The starting design is a nanobody against a ferric siderophore reductase C-terminal domain-containing protein from Vibrio, and it sits across a mostly helical surface.

Target: MQDTFHQQLFSACEQISPYLAGHITQPDENMLRYNHSNEAFFEQLYSSLKTAHPEAGNGYWLTRCWDLATWQPLYIAFISVYGFRTLPDFHEFGQSQMGTFVAGFCFASSSHRHGEITELVPHAAEQLSQLFESYRVQLDEQYRCRPGFVKHLLADAIINCCLKLKAFDPSLSLDDVRNNAAMWLSAFQLPLDQIANIRESNNQEDNGMISYVRKSCCLVYKTTQGTLCEDCPRLKN

Starting nanobody: QLQLVESGGGLVQAGGSMRLSCAASRNIEFLGVGWHRQAPGKQRELVAKIWILQISYADSVKGRFTISRDNTKNTVYLQMNSLKVEDTAVYYCAAGEFETGKYYWGQGTQVTVSS

Predicted complex (target, then binder):
């Protein structure tokens, strides 16, 4: 029997990250999902972060909740579009909490769409924008998660996914990465100004290496054991 | 950690064929894997790549070269047909990891096409 698209996608995701583990099953009441009341999920996640890092402050706890809620669907979308020229249906998508992480996911069925990258990116952005806006609204009810707060975090996350595409083509130029980022950000209706932070290294060991400095801070350095992230804006100079 | 070792290079007459192999130290099924080449005095260029189900070729080799892999042997191949003098280069196997963004290179194998 040949593997289905979802079976192949799940295998690829899990090999890329062991935390990105997927199944075909109906999302249950404890999962973060589309068209569902997720307030209890976010309250549990936020509280677990506050308990684990009480010194870090509400900026960190909220930023981390957002980043954790969005990372899996972004990774899955990029892997499926570029690795498979295919897109699963994120309206059927559910995510699990694992301690202070959001890790593990499911799709209710094997529904998917084949296409060219230029066709699939707008479809992915439409579905993920709907999903993420539902998360934002529900977070905002308790934690002041305004549109301006998340737009830069989301743009940073999308740009970082574009950088990861060098994993299959190290010959991608700075312009290639920037053009790819522009396509995704435009499809999400996000500002393009952060693309200017995608830069080429002049380091002899990494000549032609492309890096990104985020506009938004991950705030991990506020935790007792945390340090500045590699792409942190506080590392300028 | 990923080690890549190329083999199969050498001298070949124009119009001939050659197969390059790249043995990897671990499973490469979901890595971005490919072949690059560098002719004397020129920049390294992509020849062919595979990521998951997507395969692509440089225009200069399309229709003449075929990339493939055997996941049970952790090996990537480059079948080169209808070789031309301008295909003369050092050929490098490479693999990349999506999550880390790291890219790994083999030591290279010389391919020389004589007229």
């Amino acid at each position: 029997m040949q593997d289905t698209f979802h079976q192949q996608l799940f295998s690829a995701c899990e090999q890329i990250s062991p935390y990105l583990a997927g199944h075909i099953t109906q999302p249950d009441e404890n999962m973060l999902r589309y068209n569902h009341s997720n307030e209890a999920f976010f309250e549990q996640l936020y509280s677990s972060l506050k308990t684990a890092h009480p010194e870090a402050g509400n900026g960190y706890w909220l930023t981390r909740c957002w980043d954790l809620a969005t990372w899996q669907p972004l990774y899955i979308a990029f892997i499926s579009v570029y690795g498979f020229r295919t897109l699963p249906d994120f309206h059927e998508f559910g995510q699990s909490q694992m301690g202070t992480f959001v890790a593990g996911f499911c799709f209710a069925s094997s529904s998917h769409r084949h296409g060219e990258i230029t066709e699939l990116v707008p479809h992915a952005a439409e579905q993920l924008s709907q999903l993420f806006e539902s998360y934002r609204v529900q977070l905002d009810e308790q934690y002041r998660c305004r549109p301006g707060f998340v737009k830069h975090l989301l743009a940073d996350a999308i740009i970082n996914c574009c950088l990861k595409l060098k994993a299959f083509d190290p010959s991608l130029s700075l312009d290639d990465v920037r053009n790819n980022a522009a396509m995704w950000l435009s499809a999400f209706q996000l500002p393009l100004d952060q693309i200017a932070n995608i830069r080429e290294s002049n380091n002899q060991e990494d000549n032609g290496m492309i890096s990104y400095v985020r506009k938004s801070c991950c705030l991990v350095y506020k935790t007792t054991q945390g340090t500045l992230c590699e792409d942190c804006p506080r590392l300028k100079n | 950690q990923l080690q890549l070792v190329e083999s199969g290079g050498g001298l070949v007459q124009a119009g001939g064929s050659m197969r390059l192999s790249c043995a990897a130290s671990r499973n490469i099924e979901f890595l971005g894997v490919g072949w690059h080449r560098q002719a004397p005095g020129k920049q390294r260029e992509l020849v062919a790549k595979i990521w998951i189900l997507q395969i692509s070729y440089a225009d200069s080799v399309k229709g003449r070269f075929t990339i493939s892999r055997d996941n049970t042997k952790n090996t990537v191949y480059l079948q080169m047909n209808s070789l031309k003098v301008e295909d003369t280069a050092v050929y490098y196997c490479a693999a990349g990891e999506f999550e880390t963004g790291k890219y790994y290179w083999g030591q290279g194998t010389q391919v020389t096409v004589s007229s």

With each chain numbered sequentially, the binder's Trp51 in CDR2 lies against target Ile79, Tyr82, Gly83 and Phe168, and its Phe98 in CDR3 against Ile16, Tyr75 and Lys164. Binder Lys49 forms a salt bridge with target Asp169. All structures and binding changes here come from a computational model that assesses predicted interfaces, and none is measured.

The first candidate carries Phe30Tyr, where CDR1 meets target Ser11, Ala12 and Gln15, and Ile52Leu, beside target Gly83 and Phe84. It scores far above the start and becomes the reference, the design that later candidates build on. Tyr30 keeps the same partners, Leu52 adds target Ala12, and binder Phe98 gains Phe78 and Ile79. Closer hydrophobic seating may explain the gain, though neither substitution is isolated.

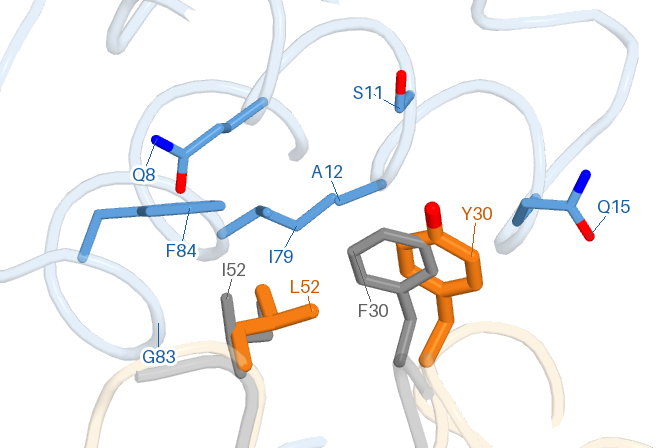
Phe30Tyr and Ile52Leu near target Ala12, Gln15 and Phe84, with old side chains gray, new ones orange and target residues blue. Only one of the repeated predictions is pictured each time, with dashes for its possible hydrogen bonds; the text counts only contacts that most of the models share.

Next, Lys49Tyr replaces the salt bridge partner of target Asp169, and Leu52Thr the leucine against target Ala12, Gly83 and Phe84. The pair is predicted to diminish binding sharply. No reliable pose emerges, so lost charge pairing and reduced hydrophobic surface are only plausible causes.

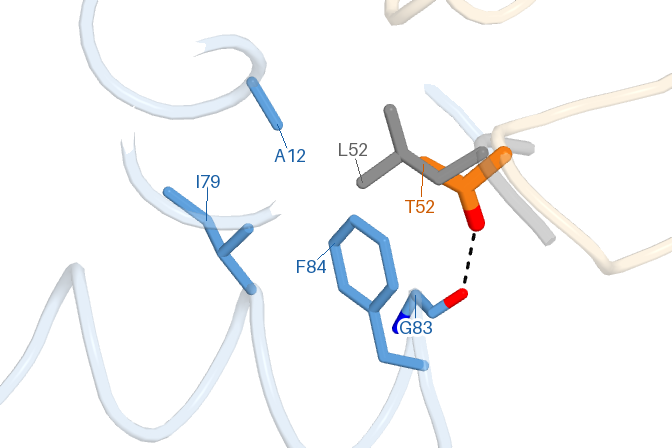
Leu52Thr beside target Ala12, Gly83 and Phe84.

Gly32Met, Lys49Val and Trp51Ile alter a glycine grazing target Phe168, the same salt bridge, and the ring spanning target Ile79 and Phe168. This is a much poorer predicted binder, and its placement is uncertain. Two small branched residues probably cannot replace a charge and a broad aromatic face.

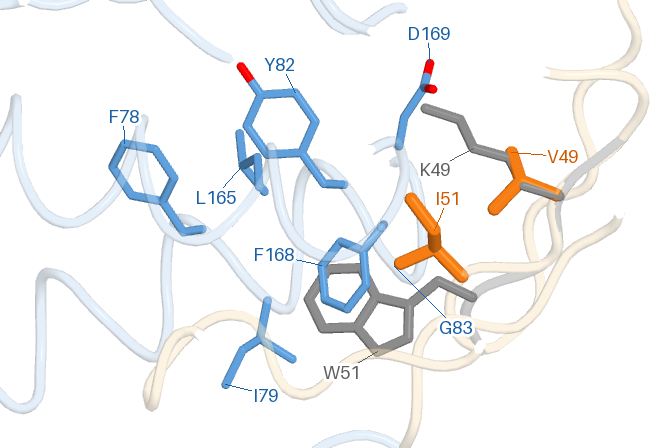
Trp51Ile and Lys49Val overlaid on the reference pose, near target Ile79, Phe168 and Asp169.

Another candidate combines Leu53Glu, Gln54Glu and Tyr103Thr. Leu53 rests on target Phe84, Gln54 hydrogen-bonds to target Arg85, and Tyr103 touches target Pro170 and Met209. Expected to be a much stronger binder, it becomes the reference. Glu54 forms a salt bridge with Arg85 and, like residue 53, a backbone hydrogen bond to target Gly83. Thr103 stays on Pro170 and hydrogen-bonds to the backbone of target Ala167. These new polar pairings likely help, in unknown proportions.

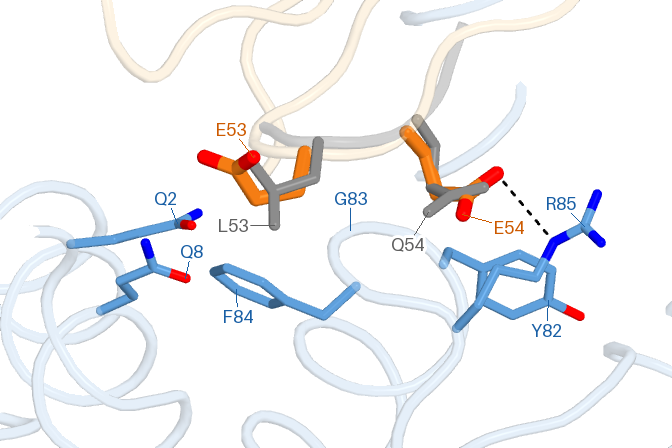
Leu53Glu and Gln54Glu along target Gly83, Phe84 and Arg85.

Leu52Tyr alone changes the side chain facing target Ala12, Gly83 and Phe84. It scores far below the reference and yields no dependable pose. The ring's bulk or its hydroxyl could be at odds with this nonpolar spot.

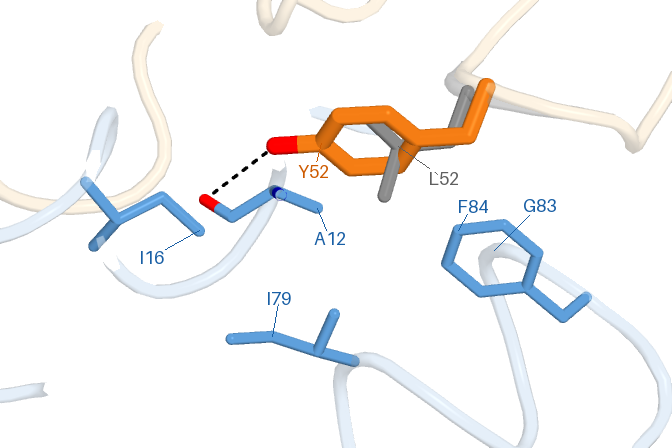
Leu52Tyr among target Ala12, Ile16, Ile79 and Phe84.

Glu54Tyr replaces the acid paired with target Arg85, while Lys102Met changes a residue that only brushes target Ala167. A much weaker binder is expected. Tyr54 hydrogen-bonds to target Gly83 and Arg85 but cannot form the salt bridge, Met102 remains peripheral, and binder Leu46 leaves target Asp169. The missing charge pair is a likely contributor.

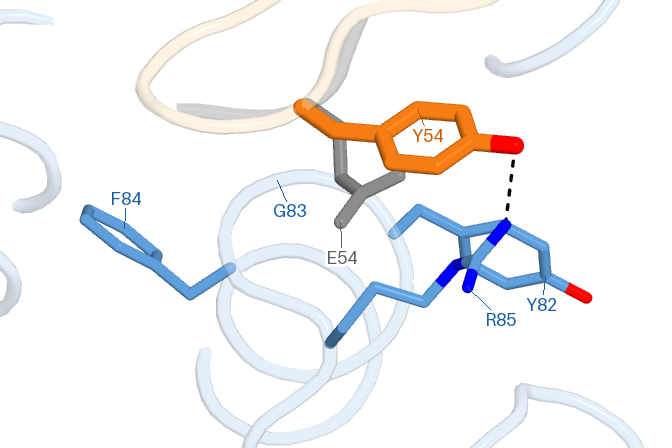
Glu54Tyr beside target Gly83 and Arg85.

Tyr30Phe, Glu54Met and Gly96Val come together. Tyr30 hydrogen-bonds to target Ser11 in this reference, Glu54 pairs with Arg85, and Gly96 skims target Ala167 and Phe168. The set is predicted to diminish binding greatly, and the model cannot place it with confidence. Lost polar contacts, crowding by valine, or both may be responsible.

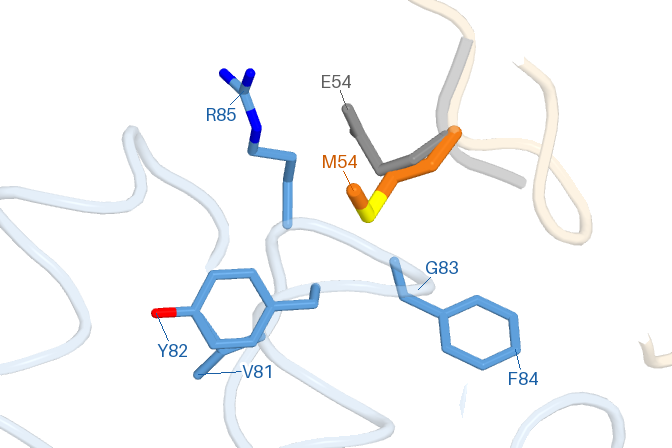
Glu54Met superimposed on the reference pose, near target Phe84 and Arg85.

Gly96Val is also tried with Leu52Ile, at the contact with target Ala12 and Phe84, and Glu99Met, where the binder has a backbone hydrogen bond to target Lys164. The candidate scores far lower, with its pose unresolved. Since the starting design accommodates Ile52, suspicion leans toward the CDR3 substitutions.

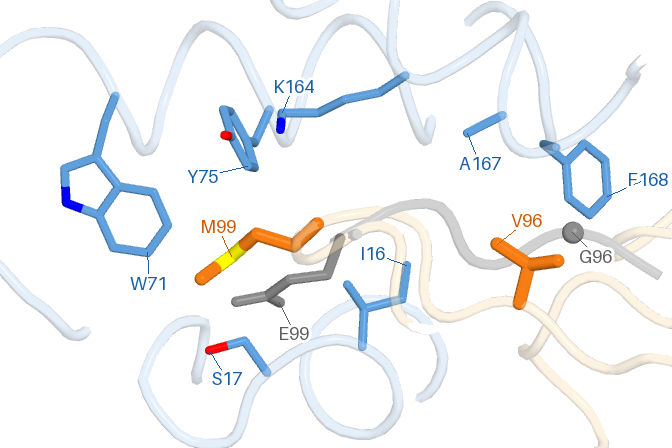
Glu99Met and Gly96Val near target Tyr75, Lys164 and Phe168.

Gly101Phe enlarges a residue at the fringe of target Lys164 and Ala167, and Thr103Met replaces the threonine bonded to the Ala167 backbone. The result is a far poorer predicted binder. Phe101 reaches target Leu163 and Lys164, and binder Glu99 gains a salt bridge to Lys164. However, Met103 lies on Ala167 and Pro170 without the hydrogen bond, and binder Phe98 loses target Phe78. Those losses, or the loss of glycine's backbone freedom, may outweigh the additions.

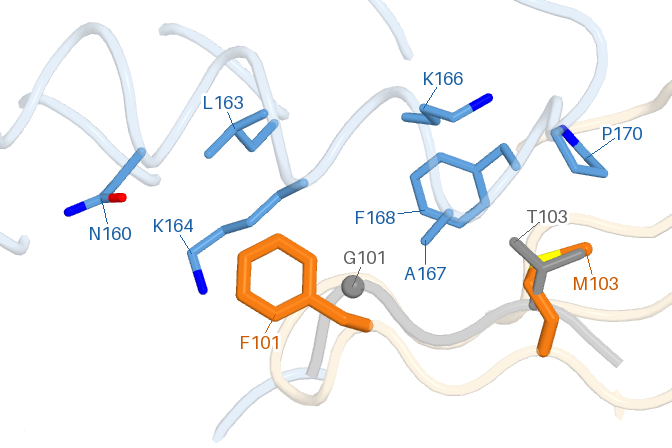
Gly101Phe and Thr103Met by target Leu163, Lys164, Ala167 and Pro170.

Gly96Asp, Glu97Arg and Phe98Asn rewrite a stretch of CDR3. The first two positions hardly reach the target, whereas Phe98 nests among target Ile16, Tyr75, Phe78, Ile79, Lys164, Leu165 and Phe168. This candidate is expected to be a far weaker binder. It has no trustworthy pose, but a small polar amide seems ill suited to so greasy a pocket.

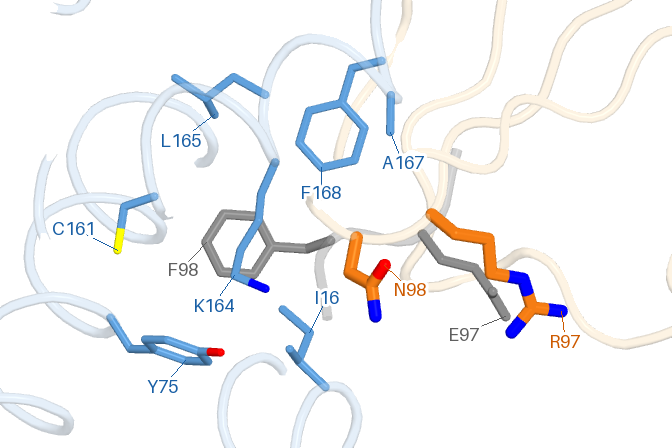
Phe98Asn and Glu97Arg laid onto the reference pose, near target Ile16, Tyr75 and Phe168.

Glu53Leu restores the starting residue where glutamate lies on target Phe84 and bonds to Gly83 through its backbone. It is predicted to boost binding and is carried into the new reference. The contacts are unchanged and do not explain the gain, though leucine may suit an aromatic neighbour better. The earlier gain therefore probably came from Gln54Glu, Tyr103Thr or both.

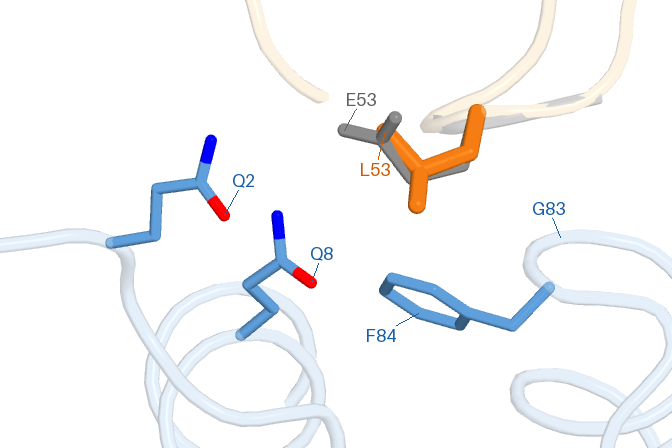
Glu53Leu next to target Gly83 and Phe84.

Leu52Asn, Glu97Trp and Phe98Ile change the leucine on target Ala12 and Phe84, a marginal neighbour of target Ala167, and the pocket-filling ring. Together they score far below the reference, leaving no convincing pose. Disturbing two hydrophobic contacts at once is a plausible cause.

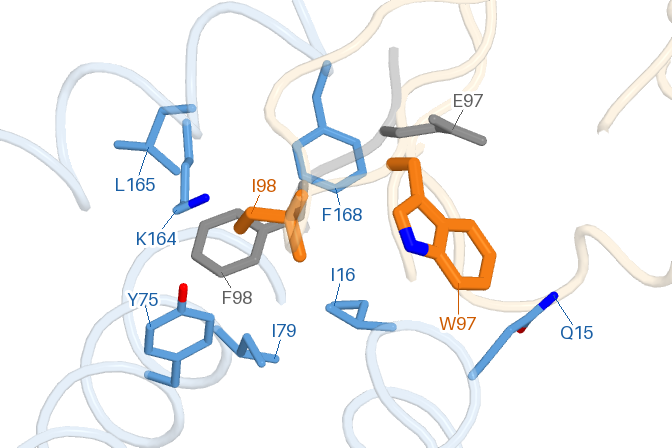
Phe98Ile and Glu97Trp near target Ile16, Tyr75 and Phe168.

Leu52Phe puts a ring where leucine meets target Ala12, Gly83 and Phe84. It scores about level with the reference, so Leu52 stays. Phe52 also reaches target Ile16 and Ile79, but neighbouring contacts shift: binder Tyr30 trades Ala12 for Ile16, Glu29 gains Gln15, Glu54 loses Phe84 and Phe98 loses Ile16. These changes may cancel. Because a ring fits, tyrosine's difficulty here is probably its hydroxyl.

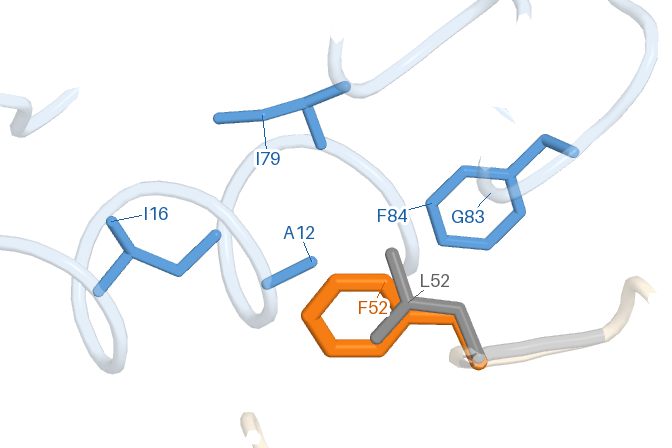
Leu52Phe among target Ala12, Ile16, Ile79 and Phe84.

Trp51Tyr and Phe98Leu shrink two aromatic residues that both touch target Ile79 and Phe168. A much poorer predicted binder results, without a settled pose. The smaller side chains may leave this surface underfilled, but their effects cannot be separated.

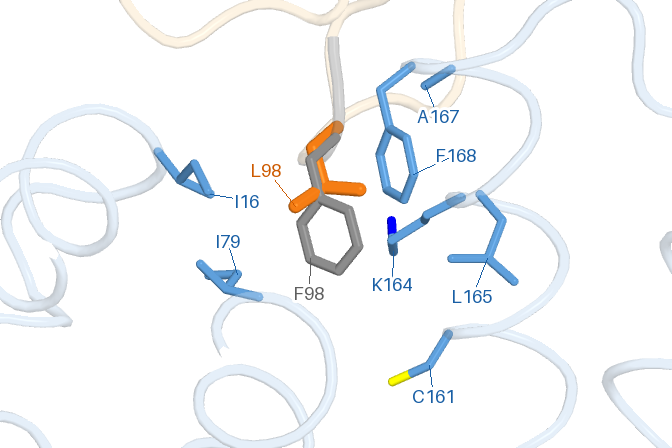
Phe98Leu near target Ile79, Leu165 and Phe168.

Phe98Val changes only the ring in the pocket between target Ile16, Tyr75 and Phe168. It is predicted to diminish binding severely. Valine touches just Lys164, Ala167 and Phe168, and binder Glu99 loses its backbone hydrogen bond to Lys164. Valine appears too short to span the pocket.

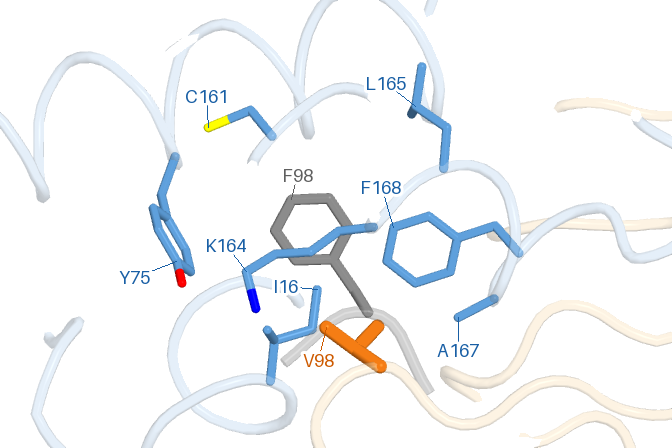
Phe98Val facing target Ile16, Tyr75, Lys164 and Phe168.

The best design overall is the Glu53Leu candidate. It differs from the start by Phe30Tyr, Ile52Leu, Gln54Glu and Tyr103Thr, and is a far better predicted binder with a confidently modelled interface.

Final nanobody: QLQLVESGGGLVQAGGSMRLSCAASRNIEYLGVGWHRQAPGKQRELVAKIWLLEISYADSVKGRFTISRDNTKNTVYLQMNSLKVEDTAVYYCAAGEFETGKTYWGQGTQVTVSS

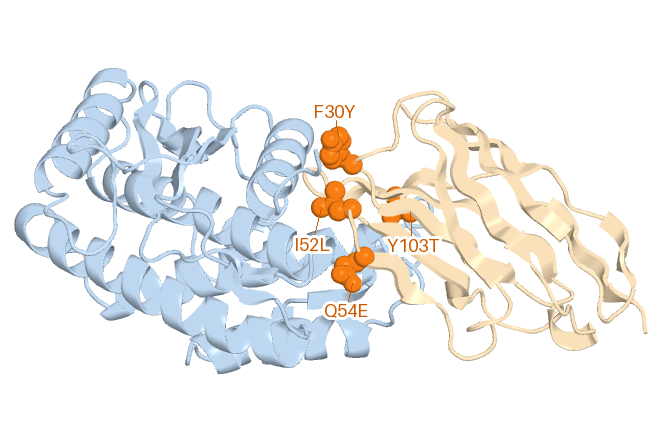
The final complex, with the target pale blue, the binder pale orange and side chains that differ from the start as orange spheres.

For this target, the predictions favor a hydrophobic centre edged by specific polar contacts. Binder position 98 is best served by phenylalanine, position 52 by leucine or phenylalanine, and position 53 by leucine over glutamate. Trp51 also appears to carry the centre, although it is only ever varied alongside other residues.

Around the rim, the favored design sets Lys49 against target Asp169, Glu54 against target Arg85, Thr103 against the backbone of target Ala167, and Tyr30 against target Ser11, Ala12 and Gln15. These preferences all rest on combined substitutions. The predictions argue against shrinking Phe98 or placing a polar group at 52 and, less directly, against removing either salt bridge or enlarging the binder's glycines at 32, 96 and 101.